# Exploring a nanobody's interface with an ABM domain protein

The target, an ABM domain-containing protein from Betaproteobacteria: MFARVTHVQAKPEKLAEIVALYNDSVLPVLQQLQGFKSTFLLTDPASGKGMSITLWETEADRLAGDSDPALRDPIVAVMPLLAAAPVAQGFDAISLT

The starting binder, a nanobody (VHH) of 118 residues: QLQLVESGGGLVQAGGSLRLSCTASGSTYLMGWFRQGPGKEREFVASIFLPGGVTYYADSVKGRFTISRDNAKNTLYLQMNSLKSEDTAVYYCAAGRYLFSEDEDIHWGKGTRVTVSS

Co-folded model of the target and the binder:
Amino acid sequence: MFARVTHVQAKPEKLAEIVALYNDSVLPVLQQLQGFKSTFLLTDPASGKGMSITLWETEADRLAGDSDPALRDPIVAVMPLLAAAPVAQGFDAISLT
Amino acid sequence: QLQLVESGGGLVQAGGSLRLSCTASGSTYLMGWFRQGPGKEREFVASIFLPGGVTYYADSVKGRFTISRDNAKNTLYLQMNSLKSEDTAVYYCAAGRYLFSEDEDIHWGKGTRVTVSS
């Protein structure tokens, strides 16, 4: 499996709204994409720092998902709630259990 | 394969203004400016998320610098006002072609030098 990890810095008062948008708008789009496996959204309410982890079956599926136009509108809705531009990284994902 | 061409750097007195330009050869989702001062690491200056036009600024430039884009020309601008000696740096245009570009996939221009004299 392959992961996209996206680091975000929320405006602290907007964190709950980001979680809601992720669940209501981003997740339904991700679930329709080729090779989507699962996603996690990690948050630290004290700092507004967050991390999304999205798992894909193949590296090609992750790269295609990273540029899919269907994610544009959900992501546009999230961007104003952030205090900084997000930073993304790709990883191999190895299940150790 | 994505090409970025910067221009607009030069010598300017403190308190002055410059406008940097960067033309991209292809489609991009996120564009921005970074700078590297003498003996310093490269630091973030400003970025724009092209769908919707959301902008982000480093604290050191807020209120003085404005990032913008002309979509018809595929050109990114940085308007730099109230320049200070600490703004002296090589300014790099950066672009990600993907909605979630990784650091390794960021395309960089060759840079344009800005020198602010007191």
């Amino acid at each position: 499996m392959f992961a996209r990890v996206t680091h975000v810095q929320a405006k602290p008062e907007k964190l709950a709204e980001i979680v809601a948008l992720y669940n209501d708008s981003v997740l339904p789009v991700l679930q329709q994409l080729q090779g989507f496996k699962s996603t996690f959204l990690l948050t630290d309410p004290a700092s507004g720092k967050g991390m999304s982890i999205t798992l894909w079956e193949t590296e090609a599926d992750r790269l295609a998902g990273d540029s899919d136009p269907a994610l544009r509108d959900p992501i546009v809705a999230v961007m104003p709630l952030l205090a900084a531009a997000p930073v993304a990284q790709g990883f191999d994902a190895i299940s150790l259990t | 394969q994505l090409q970025l061409v910067e221009s607009g750097g030069g010598l300017v007195q403190a308190g002055g203004s410059l406008r940097l330009s960067c033309t991209a050869s292809g489609s991009t989702y996120l564009m921005g400016w970074f700078r590297q001062g003498p003996g310093k690491e490269r630091e973030f200056v400003a970025s724009i998320f092209l769908p919707g036009g959301v902008t982000y600024y480093a604290d050191s430039v807020k209120g003085r610098f404005t990032i913008s884009r002309d979509n018809a020309k595929n050109t990114l601008y940085l308007q730099m006002n109230s320049l200070k000696s600490e703004d002296t740096a090589v300014y790099y245009c950066a672009a990600g072609r993907y909605l979630f570009s990784e650091d390794e996939d960021i395309h960089w221009g060759k840079g344009t030098r800005v020198t602010v004299s007191s």

The starting site covered a largely helical stretch of the target from D66 to P80, a loop from L82 to A85, and the strand residues R4, Q89 and G90. The binder's F49, P51, V54 and Y56 lay along the target between R72 and A85, while its Y98, L99, F100 and E102 gathered around the target's D66 and S67. Numbering is sequential along each chain and follows no antibody scheme.

All structures and binding effects here were computed, not measured, and could be mistaken.

## Round 1: F to S at position 100 and E to R at position 102

The binder's F100 lay against the target's R4, D66 and I75, while E102 formed a salt bridge with the target's R62. The takeaway for this pair of mutations: predicted binding deteriorated sharply.

No reliable pose emerged. Losing the ring or placing a positive charge near R62 could each have been responsible.

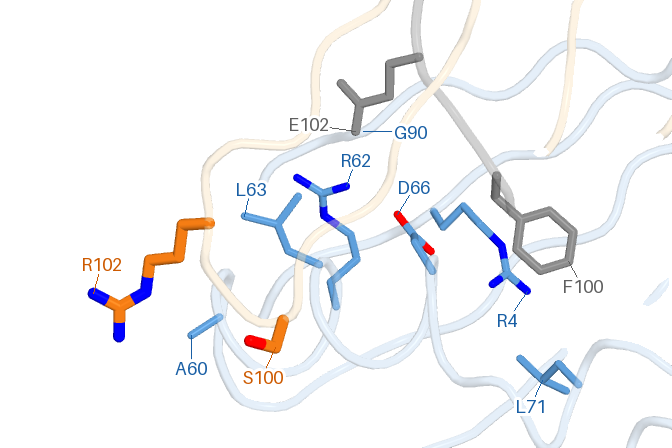
S100 and R102 (orange) replacing F100 and E102 (gray), overlaid on the earlier pose, with target residues including R4, R62 and D66 in blue. In every panel, a dashed line is a polar contact in that particular model; the text follows the consensus of the predictions, so the two can differ.

## Round 2: Y to N at position 98

The binder's Y98 touched only the target's S67. In terms of predicted binding, asparagine was a large step backward from the starting design.

The variant could not be placed with confidence, a larger effect than that modest contact could explain.

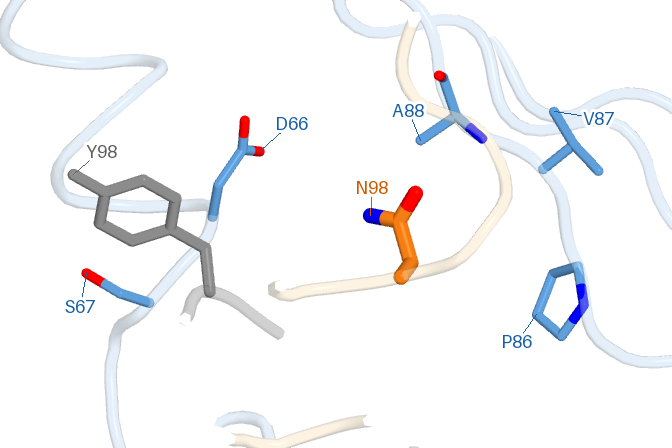
N98 replacing Y98, overlaid on the earlier pose near target D66, S67 and P86.

## Round 3: L to Y at position 99

The binder's L99 rested on the target's L71 and I75 and shared a backbone hydrogen bond with D66. Judged against the starting design, tyrosine conferred greatly improved predicted binding, making this the best design so far.

The pose shifted. Y99 met the target's R4, P86 and A88 and hydrogen-bonded to D66. The binder's Y98 now reached the target's L71 and bonded to the backbone of D68 and R72, so the benefit probably came from reseating the whole loop.

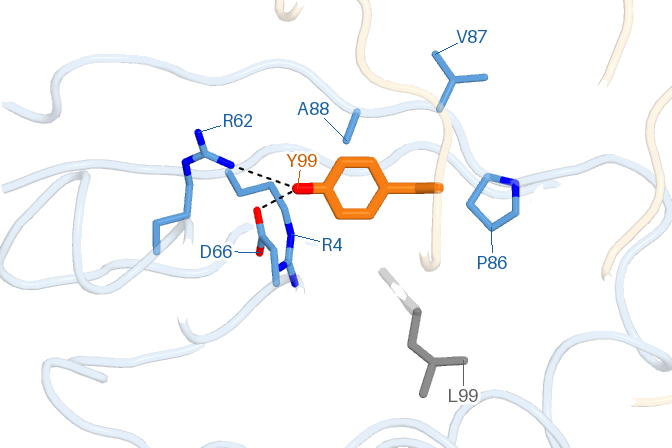
Y99 replacing L99, with the old binder overlaid on the new pose, near target R4, D66, P86 and A88.

## Round 4: E to Y at position 102

In the new pose, the binder's E102 touched the target's V87 and paired backbones with A88. The predicted effect of tyrosine was unfavorable for binding, and E102 stayed.

Y102 reached the target's R4, D66, A88 and Q89, but the pose moved and the binder's Y98 lost its bond to target D68. The local gains apparently cost more elsewhere.

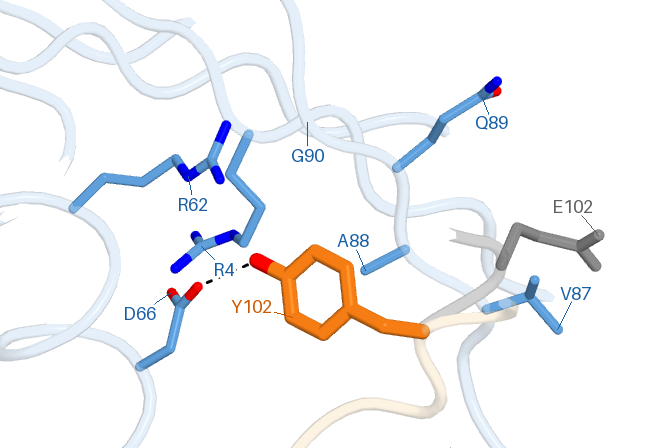
Y102 replacing E102, near target R4, D66, A88 and Q89.

## Round 5: V to I at position 54

The binder's V54 sat against the target's M79 and P80. The takeaway for isoleucine: predicted binding held steady, and valine was retained.

I54 touched the same residues, suggesting that its extra carbon found little more to bury.

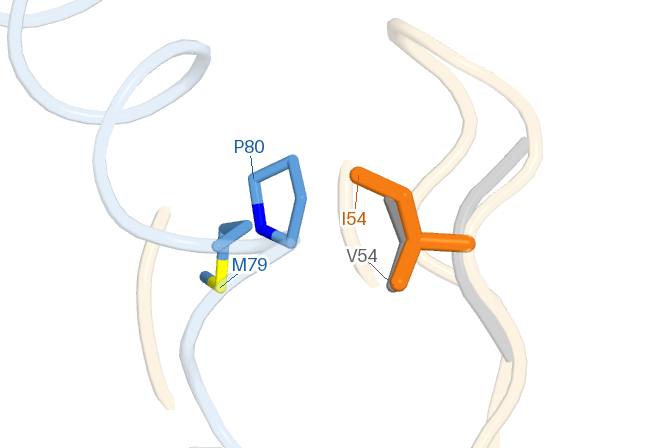
I54 replacing V54, beside target M79 and P80.

## Round 6: F to M at position 100

The binder's F100 now leaned on the target's A85 and made backbone hydrogen bonds with P86 and A88. In terms of modelled binding, methionine was a step backward from the best design so far.

M100 kept the backbone bonds but lost the contact with A85. A flexible chain probably filled this space less well than a flat ring.

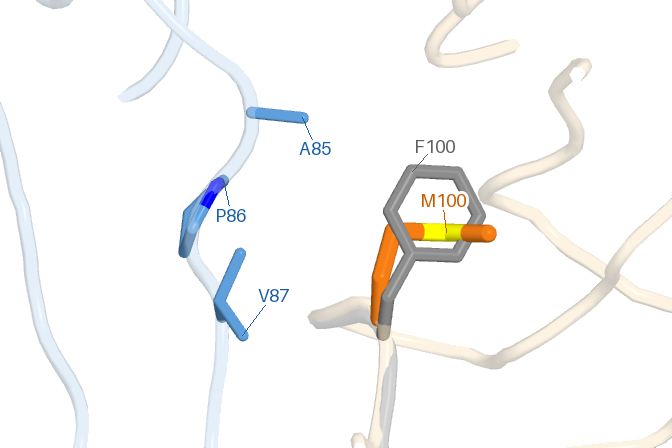
M100 replacing F100, beside target A85, P86 and V87.

## Round 7: F to R at position 100

The same binder ring, beside the target's A85, next became arginine. Judged against the best design so far, this conferred greatly diminished predicted binding.

No dependable pose was found. Together with the serine and methionine variants, this suggested a need for a rigid, nonpolar side chain.

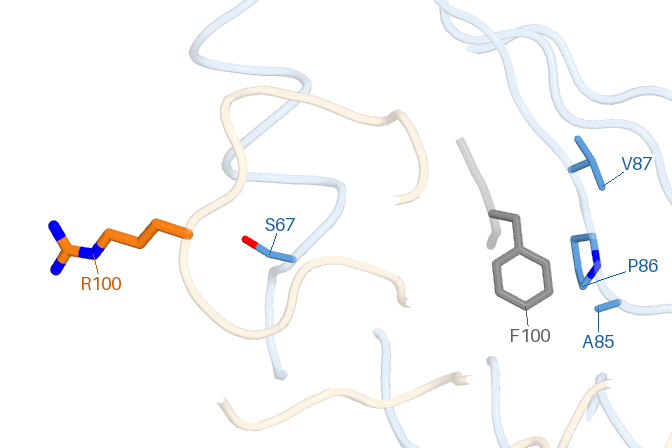
R100 replacing F100, overlaid on the earlier pose near target A85, P86 and V87.

## Round 8: S to I at position 47 and Y to Q at position 56

The binder's S47 grazed the target's A85, while Y56 covered the target's L82 to A85 and bonded to the backbone of M79. The pair's predicted effect was strongly unfavorable for binding.

The binder's placement became uncertain. Isoleucine may have crowded the interface, or glutamine may have covered the loop poorly; the effects could not be separated.

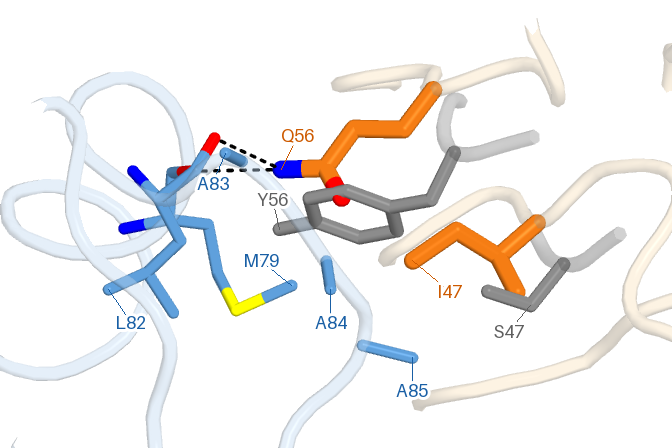
I47 and Q56 replacing S47 and Y56, near target M79 and L82 to A85.

## Round 9: Y to L at position 99 and E to D at position 102

The binder's Y99 contacted the target's R4, D66, P86 and A88, and E102 lay along the target's V87 and A88. The takeaway for these mutations: computed binding deteriorated greatly.

In a shifted pose, L99 touched only the target's L71, and D102 only its Q89. Undoing round 3 was a plausible cause, though the shorter acid may have contributed.

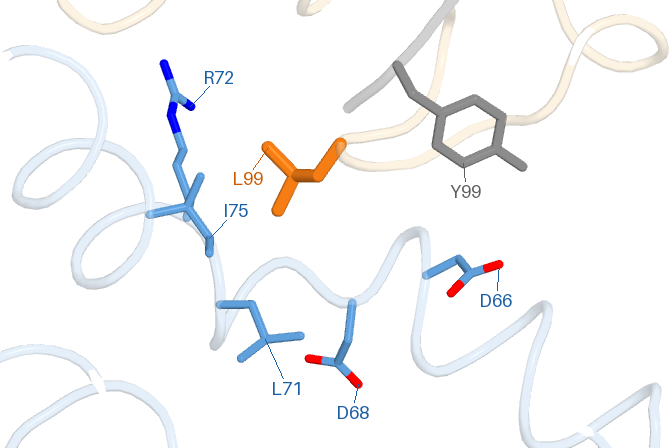
L99 replacing Y99, with the old binder overlaid on the new pose, near target D66, L71 and I75.

## Round 10: R to F at position 97

The binder's R97 rested against the target's S67. In terms of predicted binding, phenylalanine was an improvement over the best design so far, and it was carried forward with Y99.

F97 still touched S67, and the gains appeared nearby. The binder's Y98 settled against target D68, while its Y99 gained a hydrogen bond and its D103 a salt bridge, both with target R4. The ring may have steadied the loop.

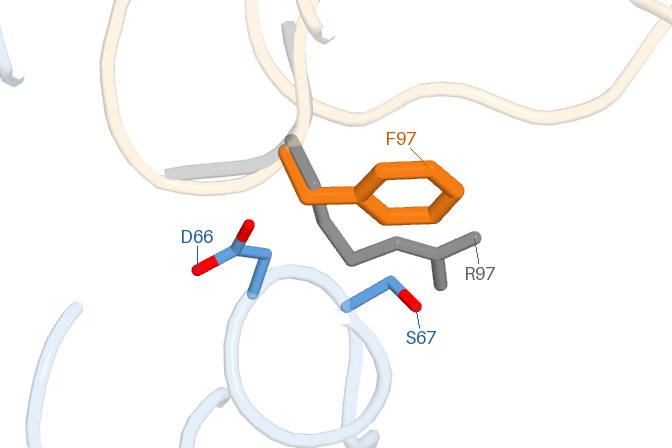
F97 replacing R97, beside target D66 and S67.

## Round 11: D to E at position 103

Besides pairing with the target's R4, the binder's D103 touched target Q89 and bonded to the backbone of G90. Judged against the best design so far, glutamate conferred essentially no change in predicted binding, and D103 stayed.

E103 made the same contacts, so either length of acid seemed to fit.

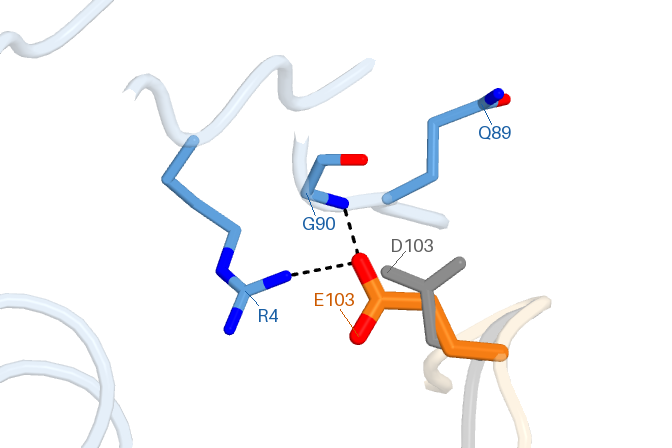
E103 replacing D103, beside target R4, Q89 and G90.

## Round 12: Y to L at position 29

The binder's Y29 lay against the target's R72. The computed effect of leucine was about neutral for binding, and it was not adopted.

L29 made no lasting contact with the target, which suggested that the tyrosine's contact had contributed little.

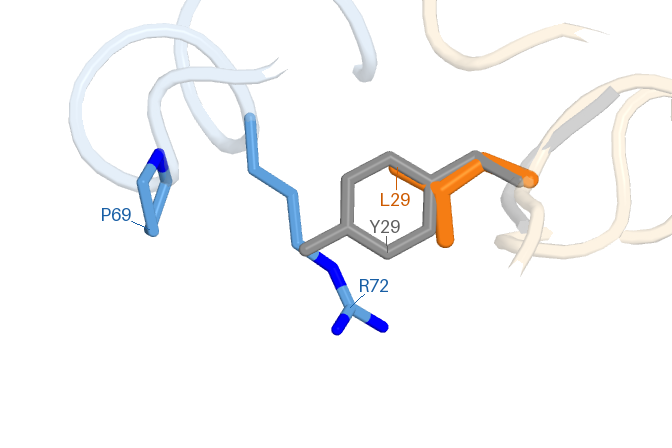
L29 replacing Y29, near target P69 and R72.

## Round 13: Y to T at position 98 and D to T at position 105

The binder's Y98 nestled among the target's D66, S67, D68, L71, R72 and I75, whereas the binder's D105 had no persistent partner on the target. The takeaway for the two threonines: predicted binding deteriorated severely.

The pose moved, leaving T98 on target I75 alone and T105 brushing target D66. Loss of the well-embedded tyrosine was the likelier cause, although neither mutation was tested alone.

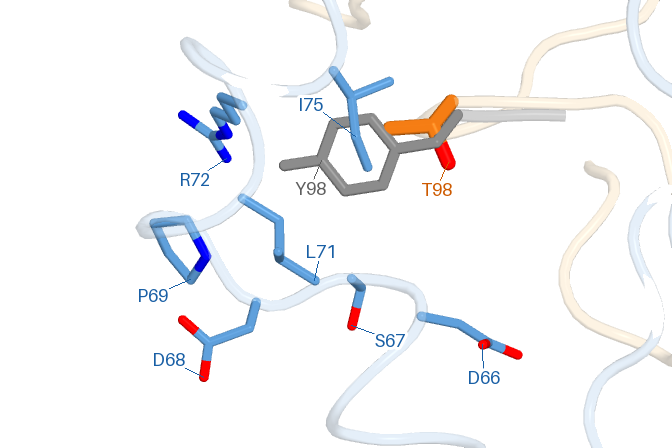
T98 replacing Y98, among target D66, D68, L71, R72 and I75.

## Round 14: F to Q at position 97

The binder's F97 contacted just the target's S67. In terms of expected binding, glutamine was a major step backward from the best design so far.

No trustworthy pose resulted. Phenylalanine and, less effectively, arginine may have offered a broad, flat group that supported the loop, but the contacts alone did not explain the drop.

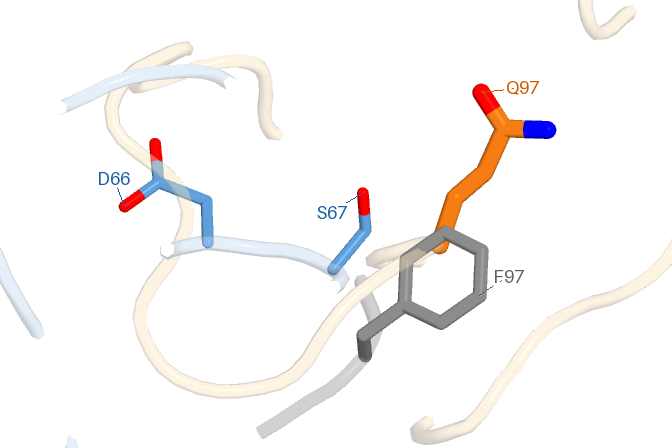
Q97 replacing F97, overlaid on the earlier pose near target D66 and S67.

## Round 15: F to M at position 49

The binder's F49 covered the target's I75, V76 and M79. Judged against the best design so far, methionine conferred diminished binding in the prediction.

M49 reached only M79. This hydrophobic face of the target's helix probably suited a broad ring better than a narrow chain.

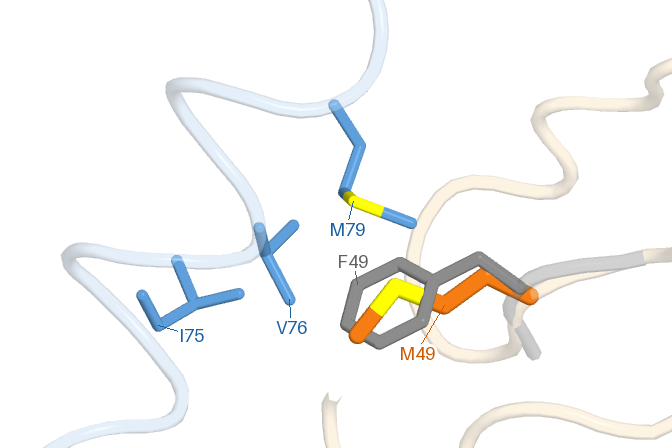
M49 replacing F49, against target I75, V76 and M79.

## Round 16: L to I at position 30 and Y to F at position 98

The binder's L30 had no stable target contact, while its Y98 hydrogen-bonded to the target's backbone at D68 and R72. The predicted effect of the pair was highly unfavorable for binding.

F98 kept all the same neighbors but lost the hydrogen bonds, and I30 skimmed the target's M79, A85 and P86. This pointed to the missing hydroxyl, though a cost from I30 remained possible.

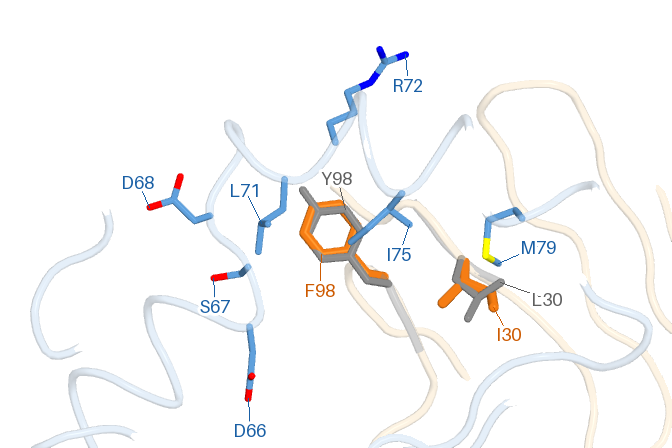
I30 and F98 replacing L30 and Y98, near target D68, L71, R72 and M79.

## Round 17: Y to W at position 56 and Y to F at position 99

The binder's Y56 lay over the target's L82 to A85 and bonded to the backbone of M79. The binder's Y99 hydrogen-bonded to the target's R4 and D66. The takeaway for this pair: predicted binding improved, and both mutations were kept.

W56 covered the same loop, pressed against M79 and bonded to the backbone of L82 instead. F99 gave up the hydrogen bonds and a contact with target T6 but kept its other packing. The larger ring at 56 may have helped, as may burying less polarity at 99; neither could be credited alone.

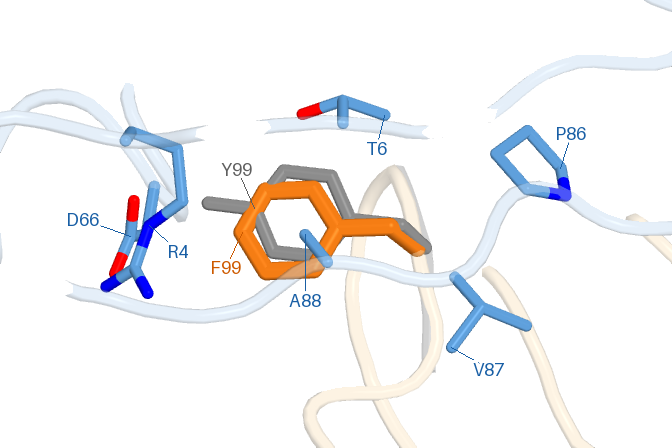
F99 replacing Y99, near target R4, T6, D66 and P86 to A88.

## The resulting design

The best design overall came from round 17 and was predicted to bind far better than the start. It carried Y to W at position 56, R to F at position 97 and L to F at position 99.

Its sequence: QLQLVESGGGLVQAGGSLRLSCTASGSTYLMGWFRQGPGKEREFVASIFLPGGVTWYADSVKGRFTISRDNAKNTLYLQMNSLKSEDTAVYYCAAGFYFFSEDEDIHWGKGTRVTVSS

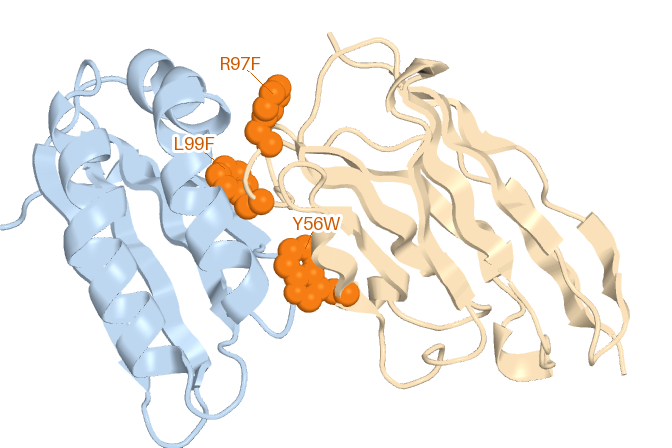
The whole final complex, with the target pale blue, the binder pale orange and the side chains that differ from the start as orange spheres.

## What this target wants from a binder

The predictions favored an aromatic run at binder positions 97 to 100. Phenylalanine did best at 97, beside the target's S67. Position 98 called for tyrosine, with its ring against the target's helical stretch and its hydroxyl probably bonding to the backbone. Position 99 took tyrosine or, alongside W56, phenylalanine, between the target's R4, D66 and P86. The binder's F100 and E102 secured the target's P86 to A88 segment through backbone hydrogen bonds.

The target's hydrophobic surface from I75 to A85 also favored rings: phenylalanine at binder position 49, and tyrosine or, alongside F99, tryptophan at 56. There was room for leucine at 29, isoleucine at 54 and glutamate at 103.

The predictions argued against trading the rings at 49, 97, 98 and 100 for small, flexible or charged side chains, and against tyrosine at 102, whose added contacts came with a disturbed pose.